User: The target is 4-mercaptohistidine N1-methyltransferase from the PVC group.

Target sequence: MANEGASQVYESDRSLGEYLLFHYGSDDEQFPWQEGPGEALGFPRRSVEELIDWESSVGSALDLGCAVGKSSFVLSEIAQEVVGIDFSKSFIGAAQSILQNGKLCYQYHEEGTRWKEGVVTIEHIPQNLTFEVGDACNLREDMKPFDLLHAANLLCRLPDPMSLLTRLPDLVVPGGQLILTTPFTWLEEFTPREKWLNGEESGRGLIKVLNQSFDLELEKNLPFLIREHRRKFQYTVALGMRWRRRKS

Starting minibinder: MSKRERKKREKEIELEAKRILARLSIEFGVELTKAEYKILLAFAMAKIAAGEDPRKSLREAFEKIKALR

In silico complex, binder last:
Amino acid sequence: MANEGASQVYESDRSLGEYLLFHYGSDDEQFPWQEGPGEALGFPRRSVEELIDWESSVGSALDLGCAVGKSSFVLSEIAQEVVGIDFSKSFIGAAQSILQNGKLCYQYHEEGTRWKEGVVTIEHIPQNLTFEVGDACNLREDMKPFDLLHAANLLCRLPDPMSLLTRLPDLVVPGGQLILTTPFTWLEEFTPREKWLNGEESGRGLIKVLNQSFDLELEKNLPFLIREHRRKFQYTVALGMRWRRRKS
Amino acid sequence: MSKRERKKREKEIELEAKRILARLSIEFGVELTKAEYKILLAFAMAKIAAGEDPRKSLREAFEKIKALR
């Protein structure tokens, strides 16, 4: 128990710093080398801007699985109201601090025993954004449908992906947008094997379920980079999708 | 400027133009038609590419569009 507690605290602090860097770090802080996959930087912003239908106006938006909140801040630039929801109290606490103070200091790993200081700074604190802790598999009952629902890299982290997928038609207004990204990284620590969206490809399983209520409008690969330390990076290619909620 | 850098700049110009239009649509409470969007996007992109700020002209356009609704 003591070893598990220390491990959980260590992993929580490391994850928070990595995600704050991933969401808010400068390009040079995220990738300090001259050459490399620059197109993988800025994923939280790209997951919104490269997938949304810019011609549709957005009254309300939900950022589900928002982590430390960068995609929610991006959504606040294009929607009248935004709610960001994440299961992690640690991530939401950070997002709320950024929203309240416009600023947050954090640490990220450089090499060995060396850590660097990062500072999140936002130029304008939005008045149309809130963050709350919540479970995507069991969202609060008074939640009204949204004009846009954004969920980046969330599905494979849920204990029951189908519980969310079957509720999505009730969470997106007729004619509204559903924006999803997923790398299809299934792990039993998050999702029991029998609940993986298995078919010959996970993409086909997801598409089959969503086609019941949504029309696919856009599909593209979205690479992303998460820095572990100065010399080690997780490079992943998520599938990004925009779906349109059918009106009938 | 390399081919890669030129493509990156063109994409950044388009996204900046789109952001400006989205923010103005919220500010004025106007949903642009497809025709209006196409014209205003092309205008915004041309101004940004020329190193000019499209916001003043775009506000004037949104004012006229809102008045016609």

Reply: Every structure here, and every gain, loss or lack of change in binding, is computed rather than measured.

User: What does R19W do to the binder?

Reply: Predicted binding is much stronger. Arg19, on the binder's first helix, forms a salt bridge with the target's Glu49 and touches Trp54, but lies near the positive Arg45. Tryptophan hydrogen-bonds to Glu49 and nestles against the target's Glu49, Trp54, Val74, Glu77 and Ile78. Binder Leu15 also reaches target Glu49, while binder Lys11 loses its salt bridge to target Glu50. Covering this partly hydrophobic patch and removing a repulsion probably outweigh the lost ion pairs. This design becomes the reference.

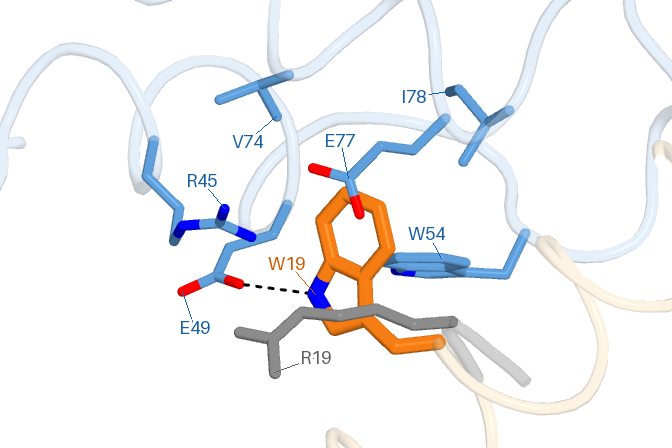
R19W among target Arg45, Glu49, Trp54 and Ile78, with the old side chain gray, the new one orange and target residues blue. Only one of the repeated predictions is pictured each time, with dashes for its possible hydrogen bonds; only those that persist from model to model count as bonds in the text.

User: What about R23E/K34E?

Reply: The pair is predicted to impair binding severely, and neither is kept. In the reference, binder Arg23 pairs with target Glu77, and Lys34, on the binder's second helix, grazes target Glu55. The variant cannot be placed reliably. Both mutations put acids near target acids, so repulsion is plausible, though their effects cannot be separated.

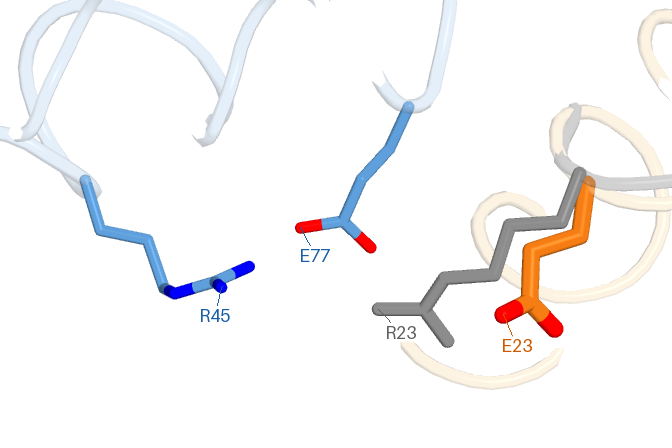
R23E laid onto the earlier pose, near target Arg45 and Glu77.

User: And A22L/R23M?

Reply: This variant is predicted to bind far more weakly, so the reference stands. Binder Ala22 fits against target Trp54 and Ile78, where leucine may be too bulky, and methionine cannot keep the salt bridge to target Glu77. With no dependable model of the complex, either could be responsible.

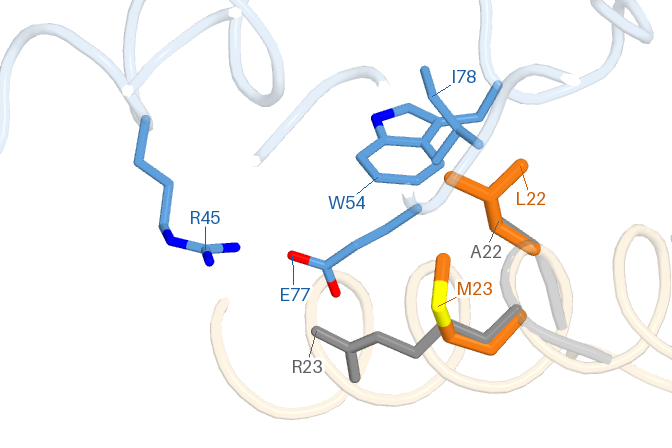
A22L/R23M superimposed on the earlier pose, with target Arg45, Trp54, Glu77 and Ile78.

User: How does W19L fare?

Reply: It is predicted to destabilize the complex greatly and is dropped. Leucine only skims the target's Trp54, Glu77 and Ile78 and offers no hydrogen bond to Glu49. The bond from binder Glu31 to target Ser57 also goes. Hydrophobicity alone seems insufficient at position 19, which may need a ring's reach and a polar group.

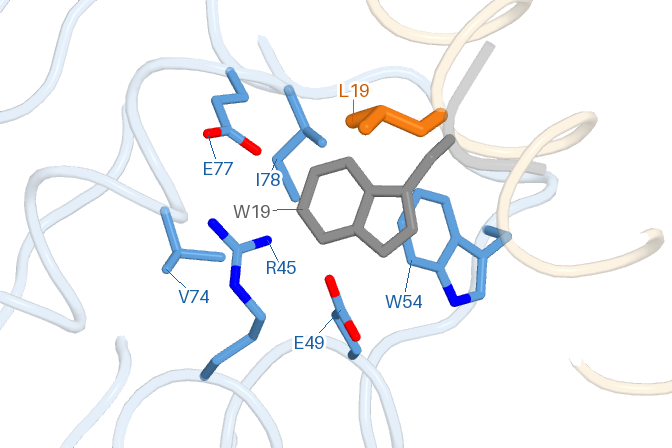
W19L beside target Glu49, Trp54, Glu77 and Ile78.

User: What happens with K18I?

Reply: Predicted binding is much weaker, so lysine stays. Binder Lys18 lies against target Trp54, whereas the variant finds no convincing placement. A long, flexible, positive side chain may suit that aromatic ring better than a short, branched one.

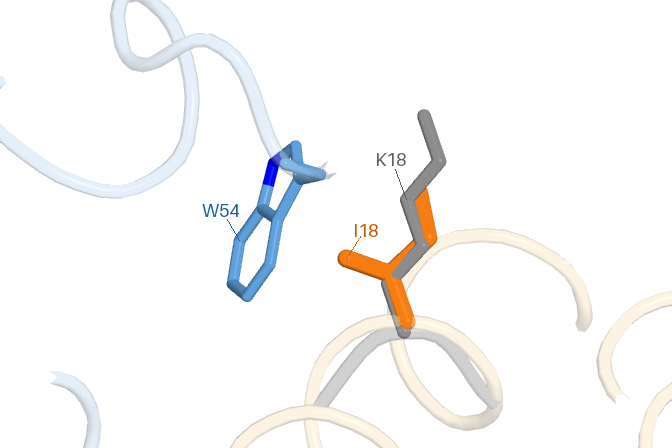
K18I laid onto the earlier pose, next to target Trp54.

User: What does a round with W19Y/K38R give?

Reply: The pair is predicted to improve binding, and both mutations enter the reference. Binder Tyr19 keeps most of tryptophan's packing and hydrogen-bonds to both Arg45 and Glu49 of the target, as a hydroxyl can both accept and donate. Binder Glu31 now bonds to the backbone of target Ser57, and binder Arg23 is no longer close to target Arg45. Neither residue at binder position 38 makes a lasting contact in this round, so tyrosine is the likelier cause, but it is not isolated.

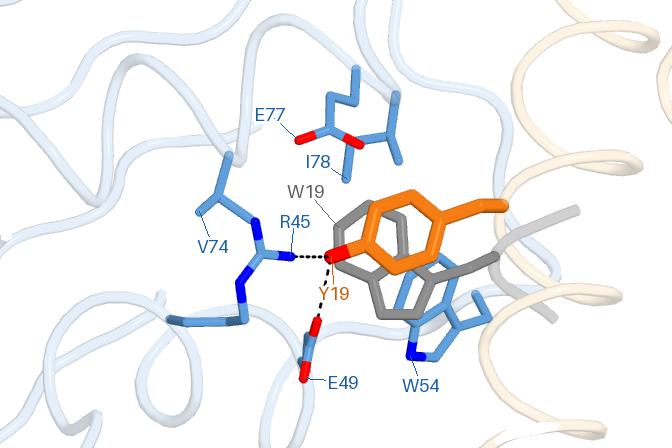
W19Y with target Arg45, Glu49, Trp54 and Glu77.

User: And K34N?

Reply: It is predicted to impair binding greatly and is discarded. Both lysine and asparagine merely brush target Glu55, and elsewhere binder Arg23 slips off target Glu77. These contacts do not explain so large an effect.

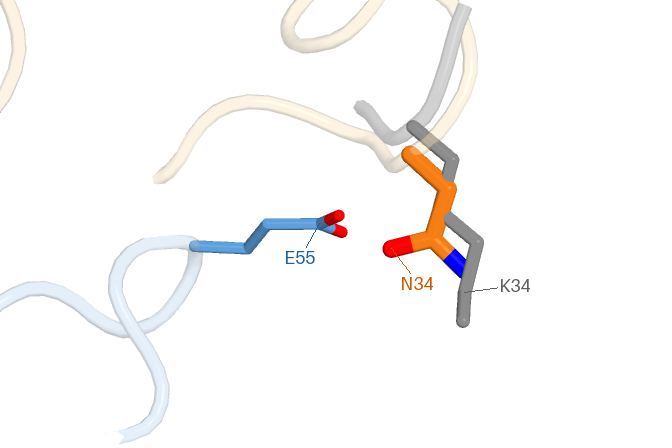
K34N near target Glu55.

User: What about K18L?

Reply: The variant is predicted to bind much more weakly, leaving the reference as it is. Leucine still rests on target Trp54, but the binder shifts position. With isoleucine also unfavorable, lysine's length or charge appears to supply something that these nonpolar side chains lack.

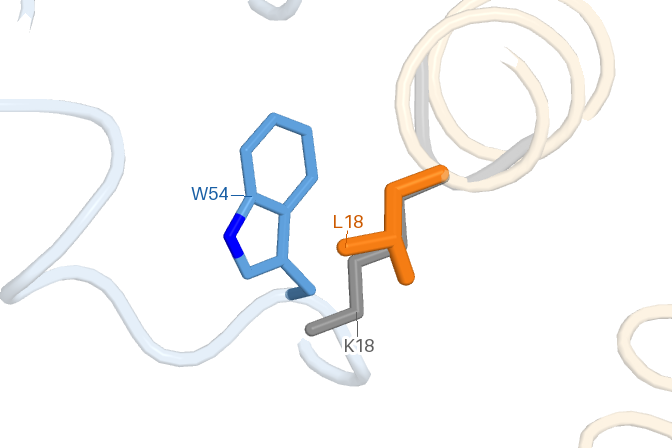
K18L beside target Trp54.

User: How does E31L turn out?

Reply: It is predicted to stabilize the complex and is carried forward. Glu31, in the binder's loop, hydrogen-bonds to the backbone of target Ser57. Leucine instead settles against the target's loop residues Ser57, Gly59 and Gln80. New hydrogen bonds run from the backbones of binder Ser25 and Leu32 to target Gln80 and Ser57, respectively. Binder Ile26 trades target Gln80 for Glu77, and binder Ala22 loses touch with target Ile78. An uncharged side chain probably lets the loops sit closer together.

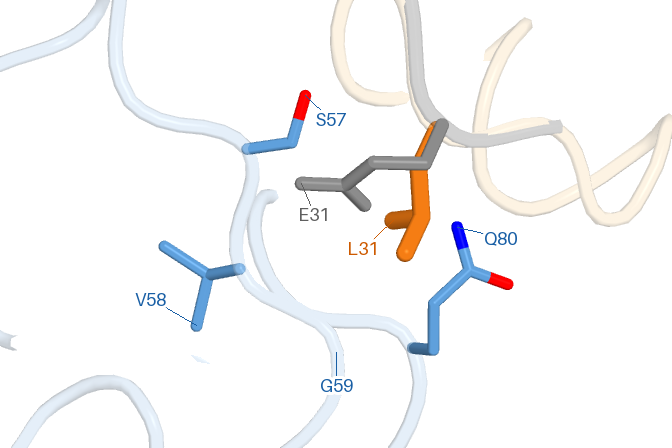
E31L with target Ser57, Val58, Gly59 and Gln80, the old binder laid onto the new pose.

User: What comes of Y19G/I26F?

Reply: Predicted binding is far weaker, and both are set aside. The variant has no trustworthy bound arrangement. Glycine removes the ring and hydroxyl of binder Tyr19 and tends to loosen helices, while phenylalanine may not fit where binder Ile26 meets target Glu77, Ile78 and Ala79. This round cannot divide the blame.

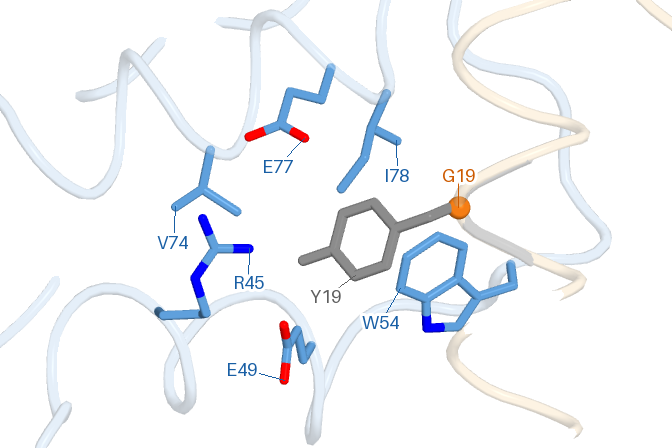
Y19G overlaid on the earlier pose, among target Arg45, Glu49, Trp54 and Ile78.

User: And I26P?

Reply: It is predicted to destabilize the complex severely, so isoleucine remains. Proline touches target Gln80 in place of Glu77, Ile78 and Ala79. The binder's Leu15, Ser25 and Leu31 also lose contacts. Lacking a backbone amide hydrogen, proline may distort the end of the first helix and unseat the adjoining loop.

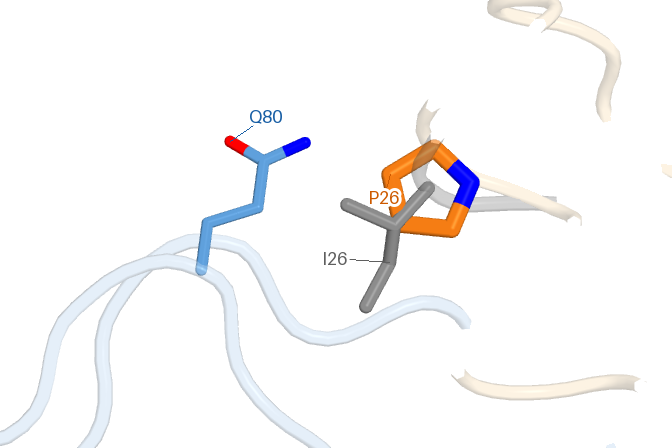
I26P near target Gln80, with the old binder laid onto the new pose.

User: What does Y37F do?

Reply: Predicted binding is about the same, and the reference keeps tyrosine. Either ring, on the binder's second helix, leans on target Trp54 and Glu55, so the hydroxyl seems dispensable. Binder Ala22 regains contact with target Ile78 without evident benefit.

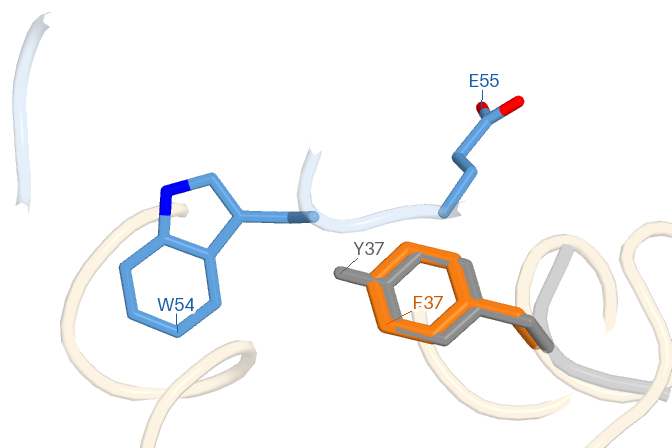
Y37F beside target Trp54 and Glu55.

User: And R23K?

Reply: It leaves predicted binding essentially unchanged and is not adopted. Lysine lies along target Glu77 just as arginine does, suggesting that either long, positive side chain serves beside this acid.

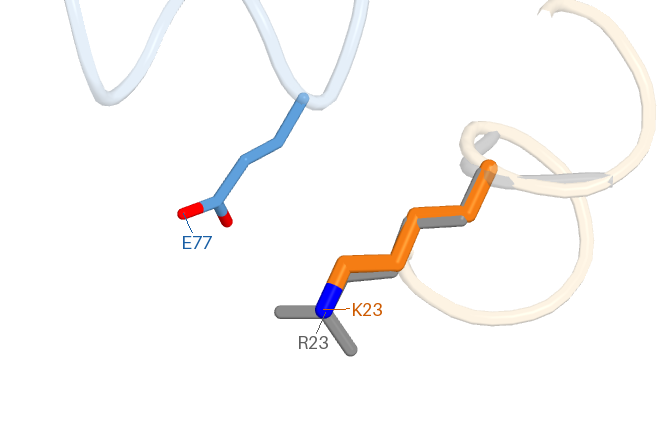
R23K next to target Glu77.

User: What about G29S/Y37W?

Reply: The predicted effect is neutral, so the reference holds. Binder position 29 hardly reaches target Gln80 either way. Binder Trp37 extends its packing to target Ser56 and Ser57 and hydrogen-bonds to the backbone of Trp54, while binder Ser25 gains bonds to target Ser57 and Gln80. However, the reference's salt bridge between binder Arg38 and target Glu55 disappears. The gains and losses may cancel.

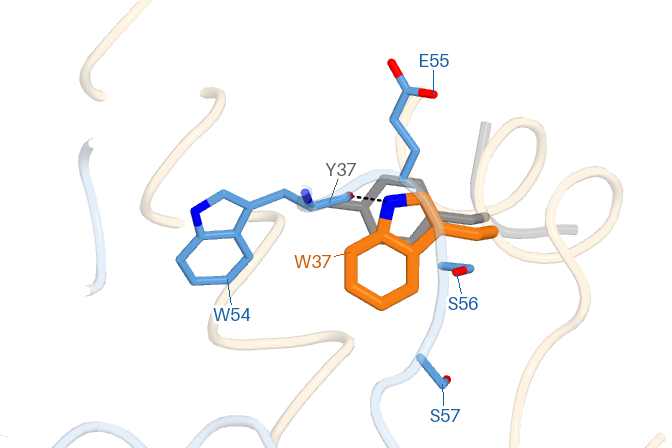
Y37W with target Trp54, Glu55, Ser56 and Ser57.

User: How does L15S/Y19F fare?

Reply: This design is predicted to bind far more weakly and is rejected. At binder position 15, serine exchanges leucine's packing against target Glu49 and Trp54 for a hydrogen bond to Glu49. Binder Phe19 still covers its patch but cannot hydrogen-bond to target Arg45 or Glu49. Losing the hydroxyl, the leucine or both could account for the result.

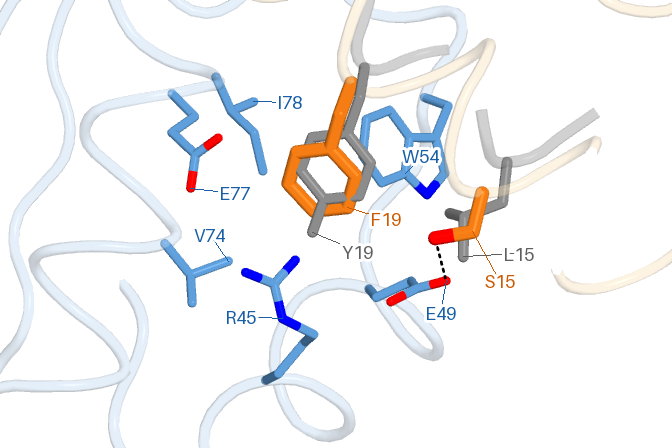
L15S/Y19F among target Arg45, Glu49, Trp54 and Ile78.

User: What does I26F do alone?

Reply: Predicted binding is much weaker, so it is not kept. The ring leaves isoleucine's site for target Val58, Gly59 and Gln80, and the binder moves. Binder Leu15 parts from target Trp54, Leu31 from target Gly59, and Ser25 from target Gln80. Phenylalanine is probably too large for the original site, and is harmful even with binder Tyr19 intact.

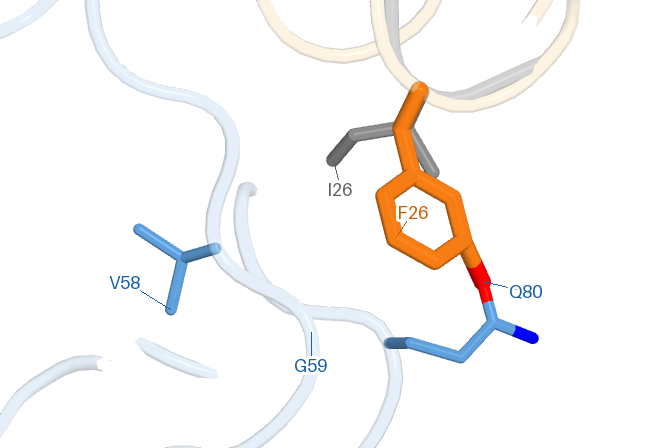
I26F near target Val58, Gly59 and Gln80, with the old binder laid onto the new pose.

User: And L31Y/L32V?

Reply: Together they are predicted to impair binding, and the reference is retained. Binder Tyr31 touches target Ser57 but misses Gly59 and Gln80, and binder Val32 lacks leucine's backbone hydrogen bond to Ser57. The bulkier ring or valine's branching near the backbone might reshape the loop, but neither is isolated.

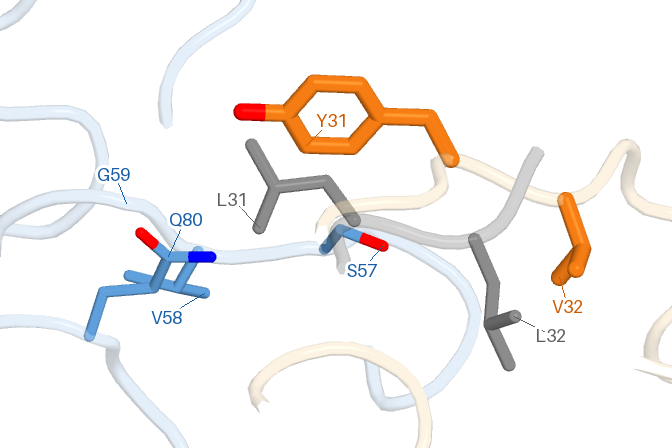
L31Y/L32V with target Ser57, Val58, Gly59 and Gln80.

User: Which design is best overall?

Reply: The one carrying R19Y/E31L/K38R is predicted to bind far more tightly than the starting design, with a confidently modelled interface.

Its sequence: MSKRERKKREKEIELEAKYILARLSIEFGVLLTKAEYRILLAFAMAKIAAGEDPRKSLREAFEKIKALR

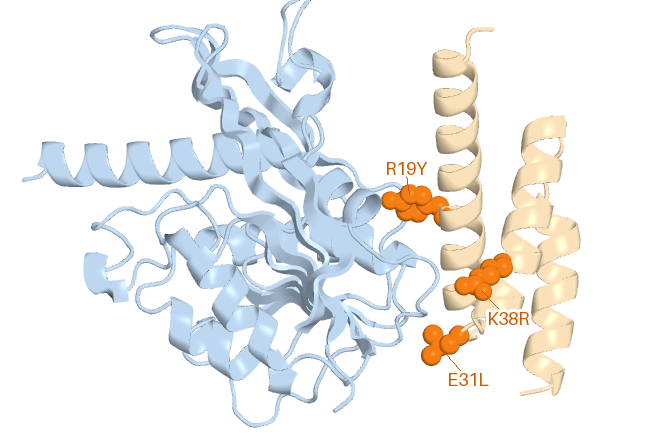
The whole final complex, with the target pale blue, the binder pale orange and side chains that differ from the start as orange spheres.

User: What does this target want from a binder?

Reply: The predictions favor an aromatic ring with a hydrogen-bonding group at binder position 19, covering target Trp54, Glu77 and Ile78 while bonding to Glu49. Tyrosine also bonds to target Arg45. The binder's Leu15, Lys18 and Tyr37 gather around target Trp54, with lysine preferred over leucine or isoleucine at 18 and other aromatics tolerated at 37.

Farther along, they favor binder Ile26 against target Glu77, Ile78 and Ala79, and leucine over glutamate at 31, with binder backbone hydrogen bonds to target Ser57 and Gln80. Positive side chains at binder positions 23, 34 and 38 appear to suit the target's acidic Glu77 and Glu55, although the role of Lys34 is unexplained.

They argue against leucine at binder position 19, proline or phenylalanine at 26, and asparagine at 34. Acids at 23 and 34, extra bulk at 22 or 31, and serine at 15 are also suspect, though seen only in paired mutations.